# Side-chain swaps in a nanobody against acylphosphatase

The target is acylphosphatase from Candidatus Parcubacteria bacterium.

Target sequence: MKRLTLKIYGDVQNVFFRQNVLEVAKRLQLTGWVRNDKDGCVSVVAEGEEDKLIELLGYCSEGPKMSVVEDVVEKWEHIKSNKFEEFKIMY

Starting nanobody, numbered sequentially like the target: DVQLVESGGGLVQPGGSLRLSCAYSGSSFDDYDTDWYRQAPGKERELVAGILSLELLGADSTNYADSVKGRFTISRDSAKNTVYLQMNSLKPEDTAVYYCNAELPTEYSSYDYWGQGTQVTVSS

All structures and effects of sequence changes here are inferred from computer predictions rather than measured.

## L56D and D112N

What happens when the binder takes L56D in CDR2 and D112N in CDR3?

Prediction: The pair is expected to weaken binding. In the starting design, which remains the reference, L56 rests against target T5, L6, V73 and E74, while D112 forms a salt bridge with target K80. The candidate cannot be placed reliably. Burying a charge at 56 or removing one at 112 could be responsible.

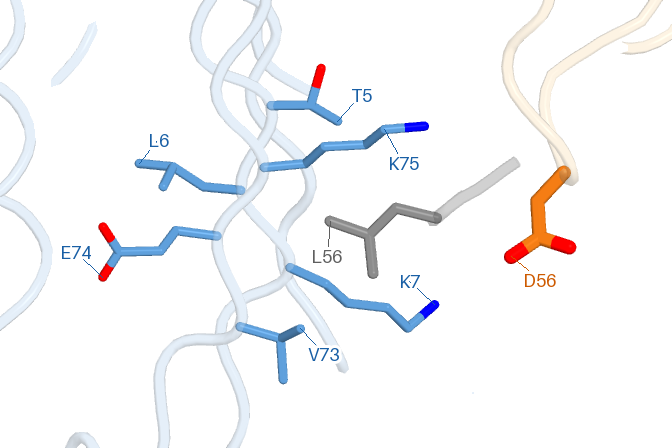
L56D, overlaid on the earlier pose near target T5, L6 and V73, with the old side chain gray, the new one orange and target residues blue. Dashes in these pictures mark polar contacts in a single prediction; the text follows the consensus of the predictions, so the two can differ.

## L56V and Y108E

How does the binder fare with L56V in CDR2 and Y108E in CDR3?

Prediction: Modelled binding weakens, so the reference stays. Valine is hydrophobic but may be too short to fill leucine's place by target T5 and V73. Y108 only grazes target H78, yet with no dependable structure for the candidate, its swap cannot be cleared.

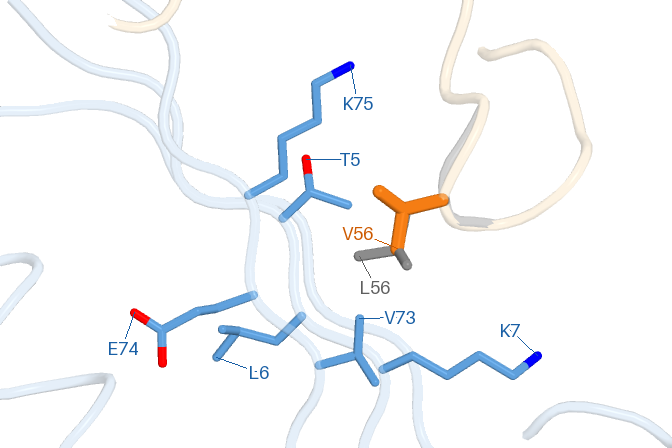
L56V beside target T5, L6, V73 and E74.

## L56T, P105V and S109G

What follows from combining L56T with the CDR3 swaps P105V and S109G?

Prediction: Together they are predicted to weaken binding, and none is kept. In the reference, P105 lies against target E77 and S109 brushes target H78. Threonine is shorter and more polar than leucine, perhaps a poor match for target V73, but the candidate's placement is uncertain and the effects are inseparable.

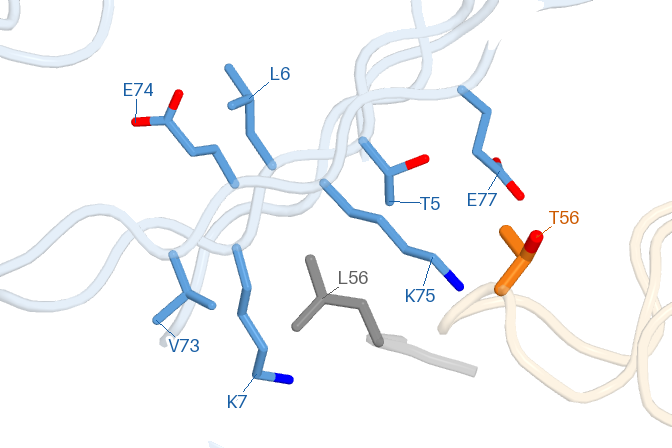
L56T, overlaid on the earlier pose near target T5, L6 and V73.

## L52I

Does exchanging isomers in CDR2, with L52I, make a difference?

Prediction: This swap is predicted to strengthen binding, and the candidate becomes the reference. Both side chains nestle against target R3, K83 and F84, so the contacts alone do not explain the gain. Isoleucine branches closer to the backbone, which may fit this space better or steady the local conformation.

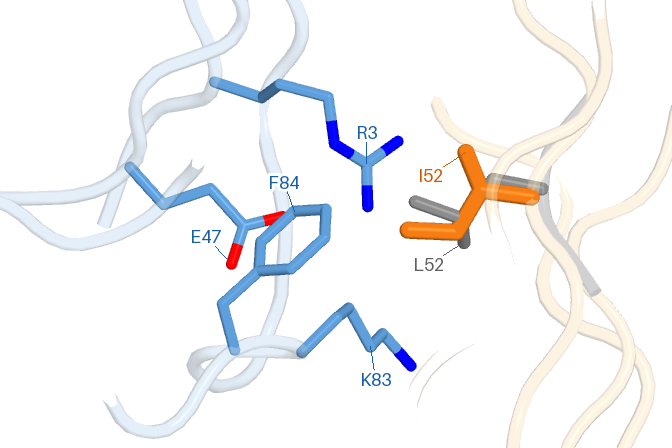
L52I among target R3, E47, K83 and F84.

## I52W and E107I

What is the effect of I52W in CDR2 together with E107I in CDR3?

Prediction: Computed binding weakens sharply, and both swaps are dropped. I52 sits among target R3, K83 and F84, whereas E107 only skims target K2, W76 and H78. Tryptophan's large ring may overcrowd the first site, though no reliable structure emerges to confirm this or exclude a cost from E107I.

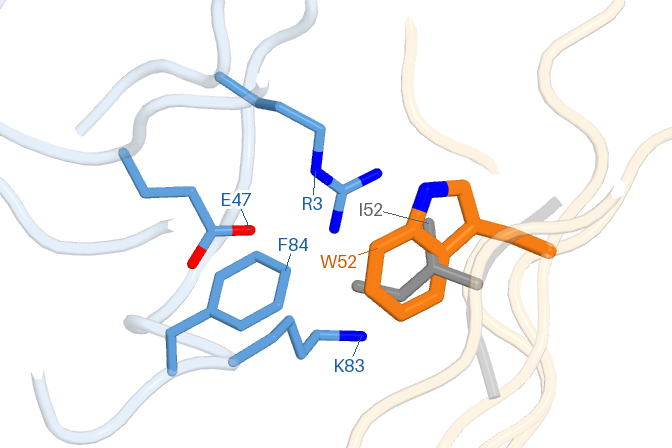
I52W beside target R3, K83 and F84.

## D30S, P105L and E107S

How does the binder respond to D30S in CDR1 plus P105L and E107S in CDR3?

Prediction: The trio is predicted to strengthen binding greatly, making this the new reference. Position 30 has no lasting target contact before or after. L105 meets target E77 as proline did, while S107 gains a backbone hydrogen bond with target K2. Removing glutamate might also ease repulsion from nearby target acids.

Elsewhere, binder L57 gains a backbone hydrogen bond with target R35, and binder K69 a salt bridge with target E85. Binder N63 and E103 lose hydrogen bonds to the target backbone, and binder S110 loosens from target H78. The interface seems to resettle, and no single swap can take the credit.

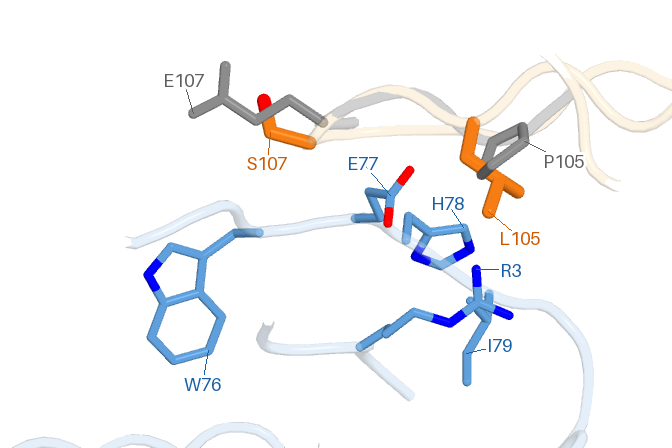
P105L and E107S near target W76, E77 and H78.

## L105S

What does a small polar side chain do in CDR3, with L105S?

Prediction: Binding is expected to weaken, so L105 stays. Serine still touches target E77 and adds a hydrogen bond to the backbone of target H78, but binder D33 now lies close to the similarly charged E77. That repulsion and the loss of leucine's nonpolar surface may outweigh the added bond.

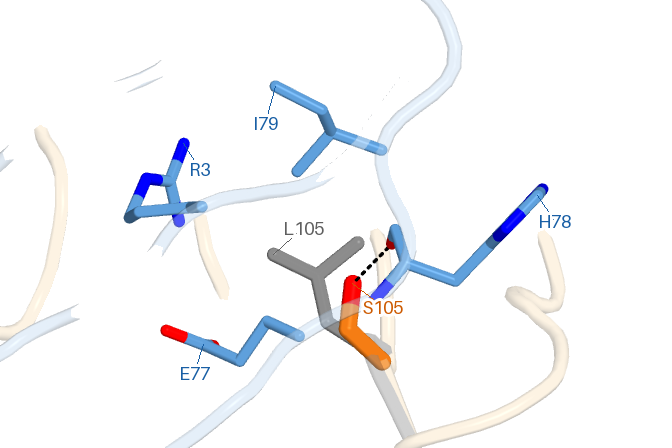
L105S beside target R3, E77 and H78.

## I52L, S53G and L105P

Suppose I52L and L105P restore two starting residues while S53G alters CDR2: what results?

Prediction: This combination is predicted to weaken binding substantially and is discarded. In the reference, I52 meets target R3, K83 and F84, L105 meets target E77, and S53 has no consistent partner. The candidate's position is unresolved. Undoing the favorable L52I plausibly contributes, and glycine may make CDR2 floppier.

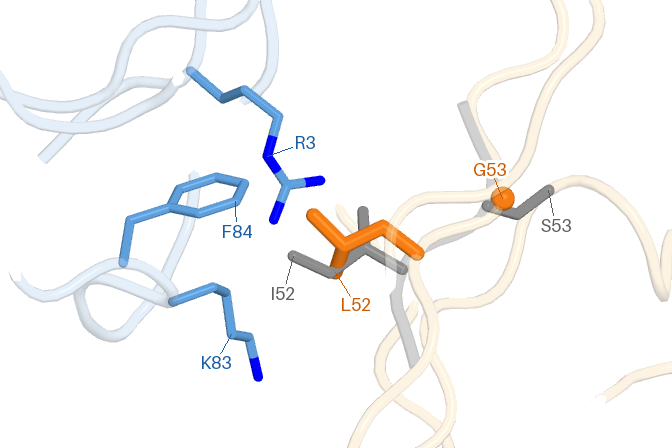
I52L and S53G near target R3, K83 and F84.

## F29S and S107Y

What comes of F29S in CDR1 paired with S107Y in CDR3?

Prediction: The pair strengthens modelled binding, and both swaps enter the reference. Y107 keeps the backbone hydrogen bond with target K2, settles against target K2 and W76, and hydrogen-bonds to target E50. A ring tipped with a hydroxyl suits this mixed surface. Position 29 has no steady contact in either form, though an indirect contribution remains possible.

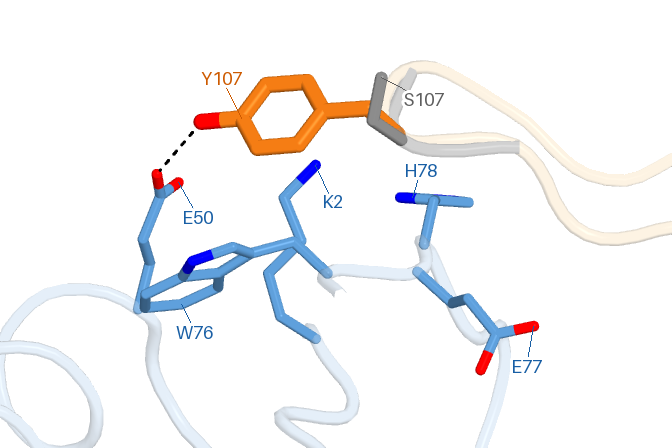
S107Y among target K2, E50 and W76.

## D35N, G58E and Y107S

Where do D35N in CDR1, G58E in CDR2 and Y107S in CDR3 leave the binder?

Prediction: Computed binding is essentially unchanged, and the reference stands. The salt bridge from D35 to target K83 becomes a hydrogen bond. S107 retains the backbone bond with target K2 but loses tyrosine's other contacts, and E58 finds no regular partner. The contacts do not explain why these losses are tolerated.

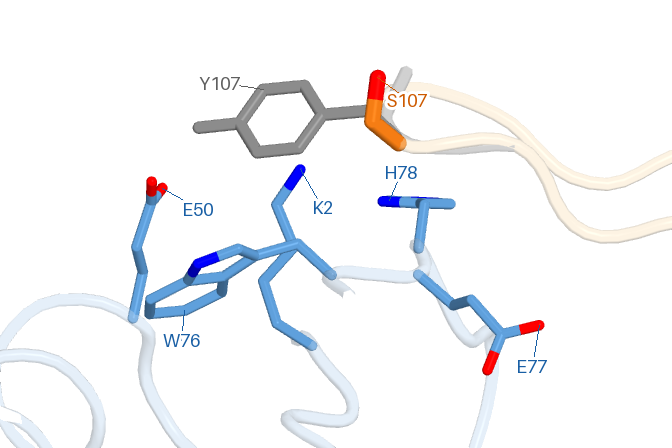
Y107S beside target K2, E50 and W76.

## D35N

What does the CDR1 swap D35N do alone?

Prediction: It is predicted to weaken binding markedly, so D35 is retained. Neutral asparagine cannot form the salt bridge and scarcely reaches target K83. Binder T106 also loses its backbone pairing with target H78, and binder L105 slides from target E77 to H78 and I79. The charge pair may therefore help hold the wider interface in register.

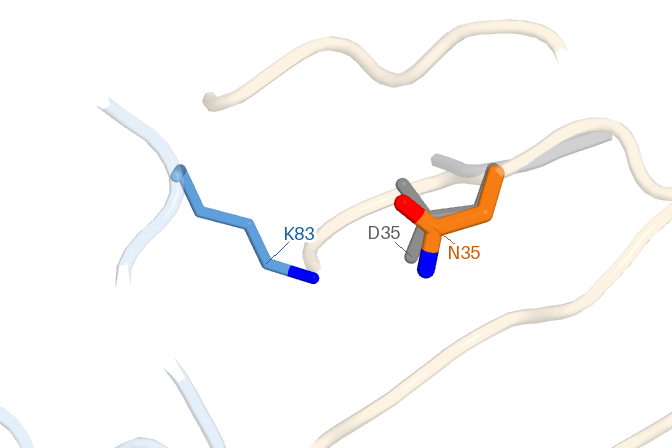
D35N next to target K83.

## D35N and Y107S

How do D35N and Y107S behave with binder G58 left in place?

Prediction: Expected binding weakens greatly, and neither swap is adopted. N35 hardly engages target K83, S107 trades tyrosine's contacts for a hydrogen bond to target H78, and binder T106 loses its backbone pairing. Only G58E separates this candidate from the one that matched the reference, suggesting that it compensates in this background by an unclear route.

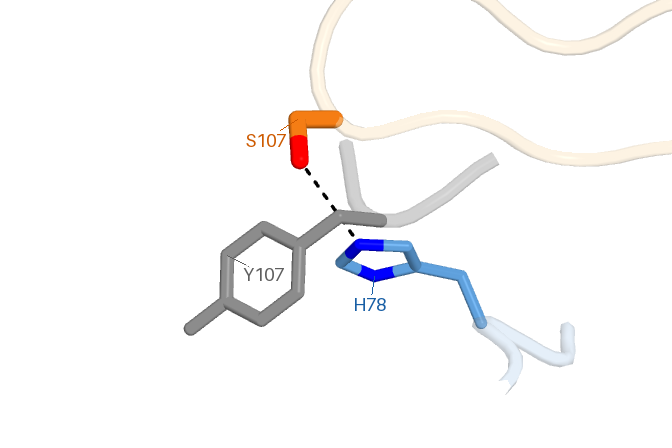
Y107S near target H78, with the old binder overlaid on the new pose.

## L56Y and T106R

What happens with larger side chains in CDR2 and CDR3, through L56Y and T106R?

Prediction: They are predicted to weaken binding considerably, leaving the reference in place. Y56 hydrogen-bonds to target T5 and lies against T5 and K75, but gives up leucine's contacts with target K7 and V73. R106 preserves the backbone bond to target H78, although neighboring binder Y107 loses its packing with target K2. Poorer fit in either loop could be the cause.

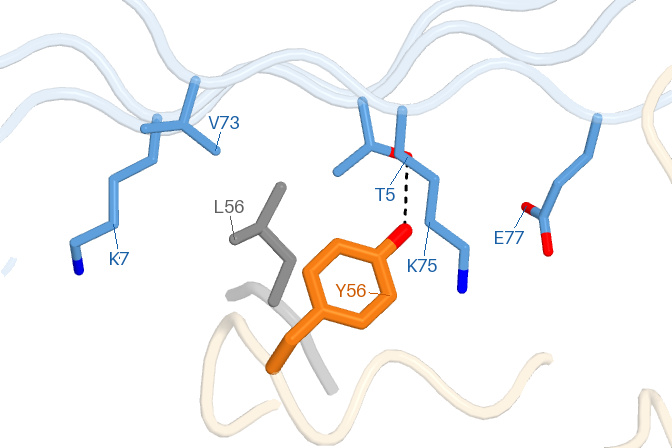
L56Y among target T5, K7, V73 and K75.

## L54I and D112L

How do L54I in CDR2 and D112L in CDR3 affect the complex?

Prediction: Modelled binding becomes much weaker, and the pair is set aside. I54 keeps leucine's partners, target W33 and V45. L112 touches target K80 but cannot replace aspartate's salt bridge, and the bridge from binder K69 to target E85 also disappears. Lost charge pairing is a plausible cause, though the altered shape at 54 may matter too.

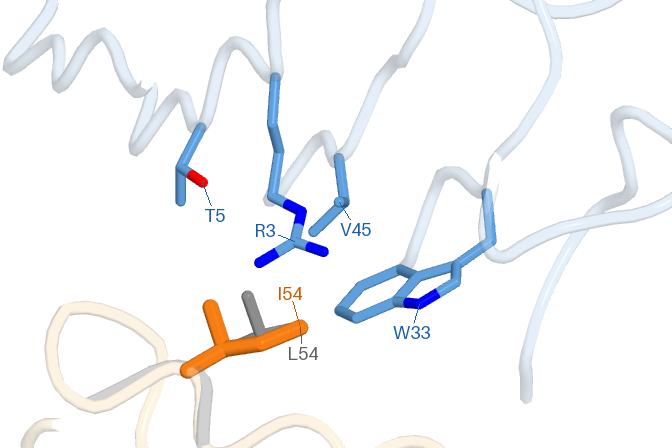
L54I beside target W33 and V45.

## L57F and Y107N

What results from L57F in CDR2 alongside Y107N in CDR3?

Prediction: The candidate is expected to bind far more weakly and is not kept. F57 retains target T5 and S43 and picks up L6, but loses K7, W33 and the backbone bond with R35. N107 holds only its backbone bond to target K2. Both positions surrender packing, so both may contribute.

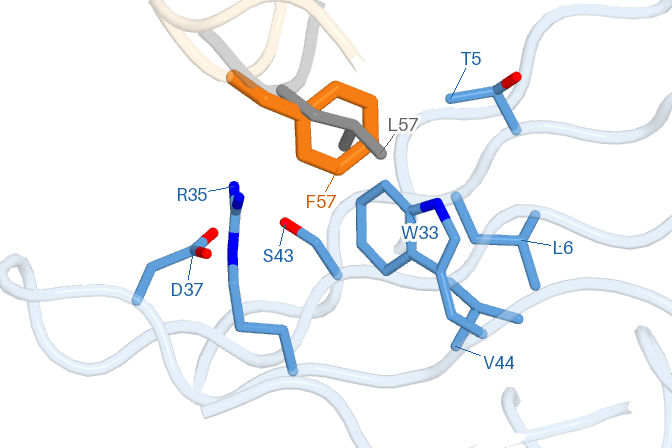
L57F near target T5, L6, W33 and S43.

## S110Y

What does an aromatic ring bring to CDR3 through S110Y?

Prediction: The swap is predicted to weaken binding severely, so S110 stays. Serine lightly brushes target H78 and K80, whereas tyrosine leans on K80. Meanwhile, binder L57 loses its bond with target R35, binder K69 its bridge to target E85, and binder L105 its contact with target E77. The bulk seems to buy one contact by displacing others.

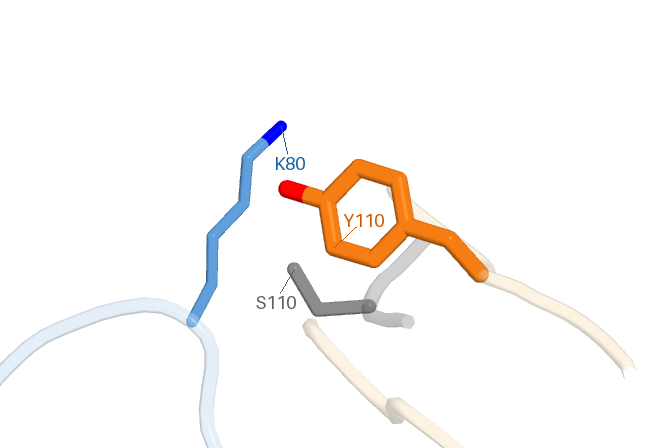
S110Y near target K80, with the old binder overlaid on the new pose.

## L57F, Y107W and S109G

How does L57F fare when joined by Y107W and S109G in CDR3?

Prediction: Computed binding weakens steeply, and the reference is unchanged. No trustworthy arrangement emerges, so explanations are tentative. Phenylalanine may fit poorly in leucine's site by target T5 and W33, and tryptophan lacks tyrosine's hydroxyl for target E50. Glycine replaces a serine that only skirts target H78, but could loosen the loop.

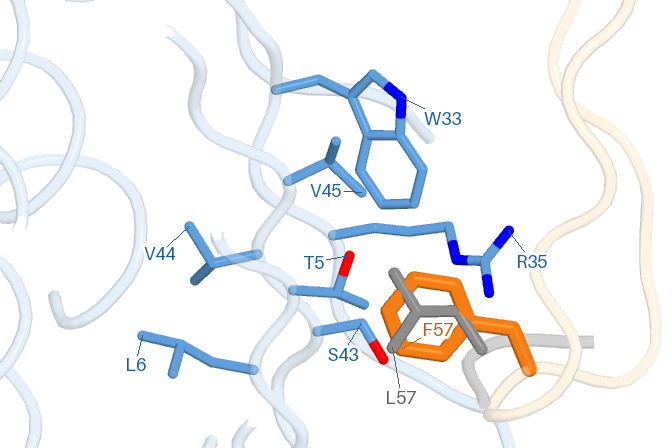
L57F beside target T5, W33, S43 and V45.

## L54Y, L57S and Y107F

What is the effect of L54Y and L57S in CDR2 with Y107F in CDR3?

Prediction: These swaps are predicted to weaken binding greatly, and none carries forward. Y54 may crowd target W33 and V45, S57 offers less surface to target T5, K7 and W33, and the F107 ring cannot hydrogen-bond to target E50. With the candidate's placement uncertain, these remain inferences.

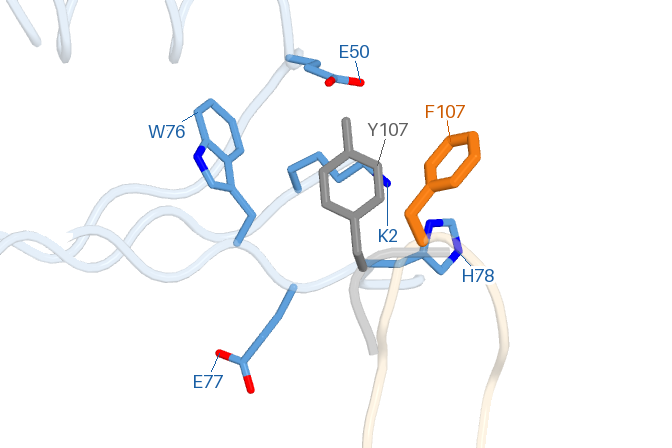
Y107F, overlaid on the earlier pose near target K2, E50 and W76.

## What the predictions favor

The best design carries F29S, D30S, L52I, P105L and E107Y. Its interface is modelled with confidence, and it is predicted to bind much more strongly than the start.

Final sequence: DVQLVESGGGLVQPGGSLRLSCAYSGSSSSDYDTDWYRQAPGKERELVAGIISLELLGADSTNYADSVKGRFTISRDSAKNTVYLQMNSLKPEDTAVYYCNAELLTYYSSYDYWGQGTQVTVSS

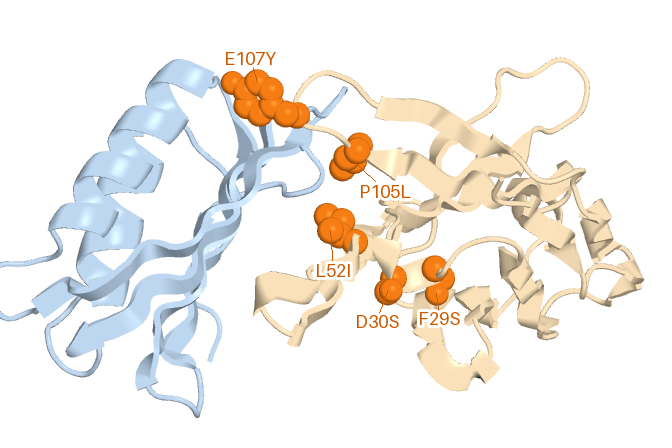
The final complex, with the target pale blue, the binder pale orange and side chains that differ from the start as orange spheres.

In CDR2, the predictions favor medium-sized aliphatic side chains: isoleucine at 52 against target R3, K83 and F84, and leucines at 54, 56 and 57 across the target strands bearing T5, K7, W33, V45 and V73. Every candidate with an aromatic, smaller or polar residue at these positions fares worse, although each also carries other swaps.

In CDR3, they favor leucine over serine at 105 beside target E77, a backbone hydrogen bond from 106 to target H78, and a small residue at 110. Tyrosine suits 107, reaching target K2, E50 and W76, though its benefit is never isolated.

The target's basic residues are best met by acids: binder D33 pairs with target R3, binder D35 and E103 with target K83, and binder D112 with target K80. The evidence is most direct for D35, whose loss is tolerated only in the candidate carrying G58E. The predictions argue against neutralizing these pairs, and against adding a ring or hydrogen bond that unsettles the surrounding contacts.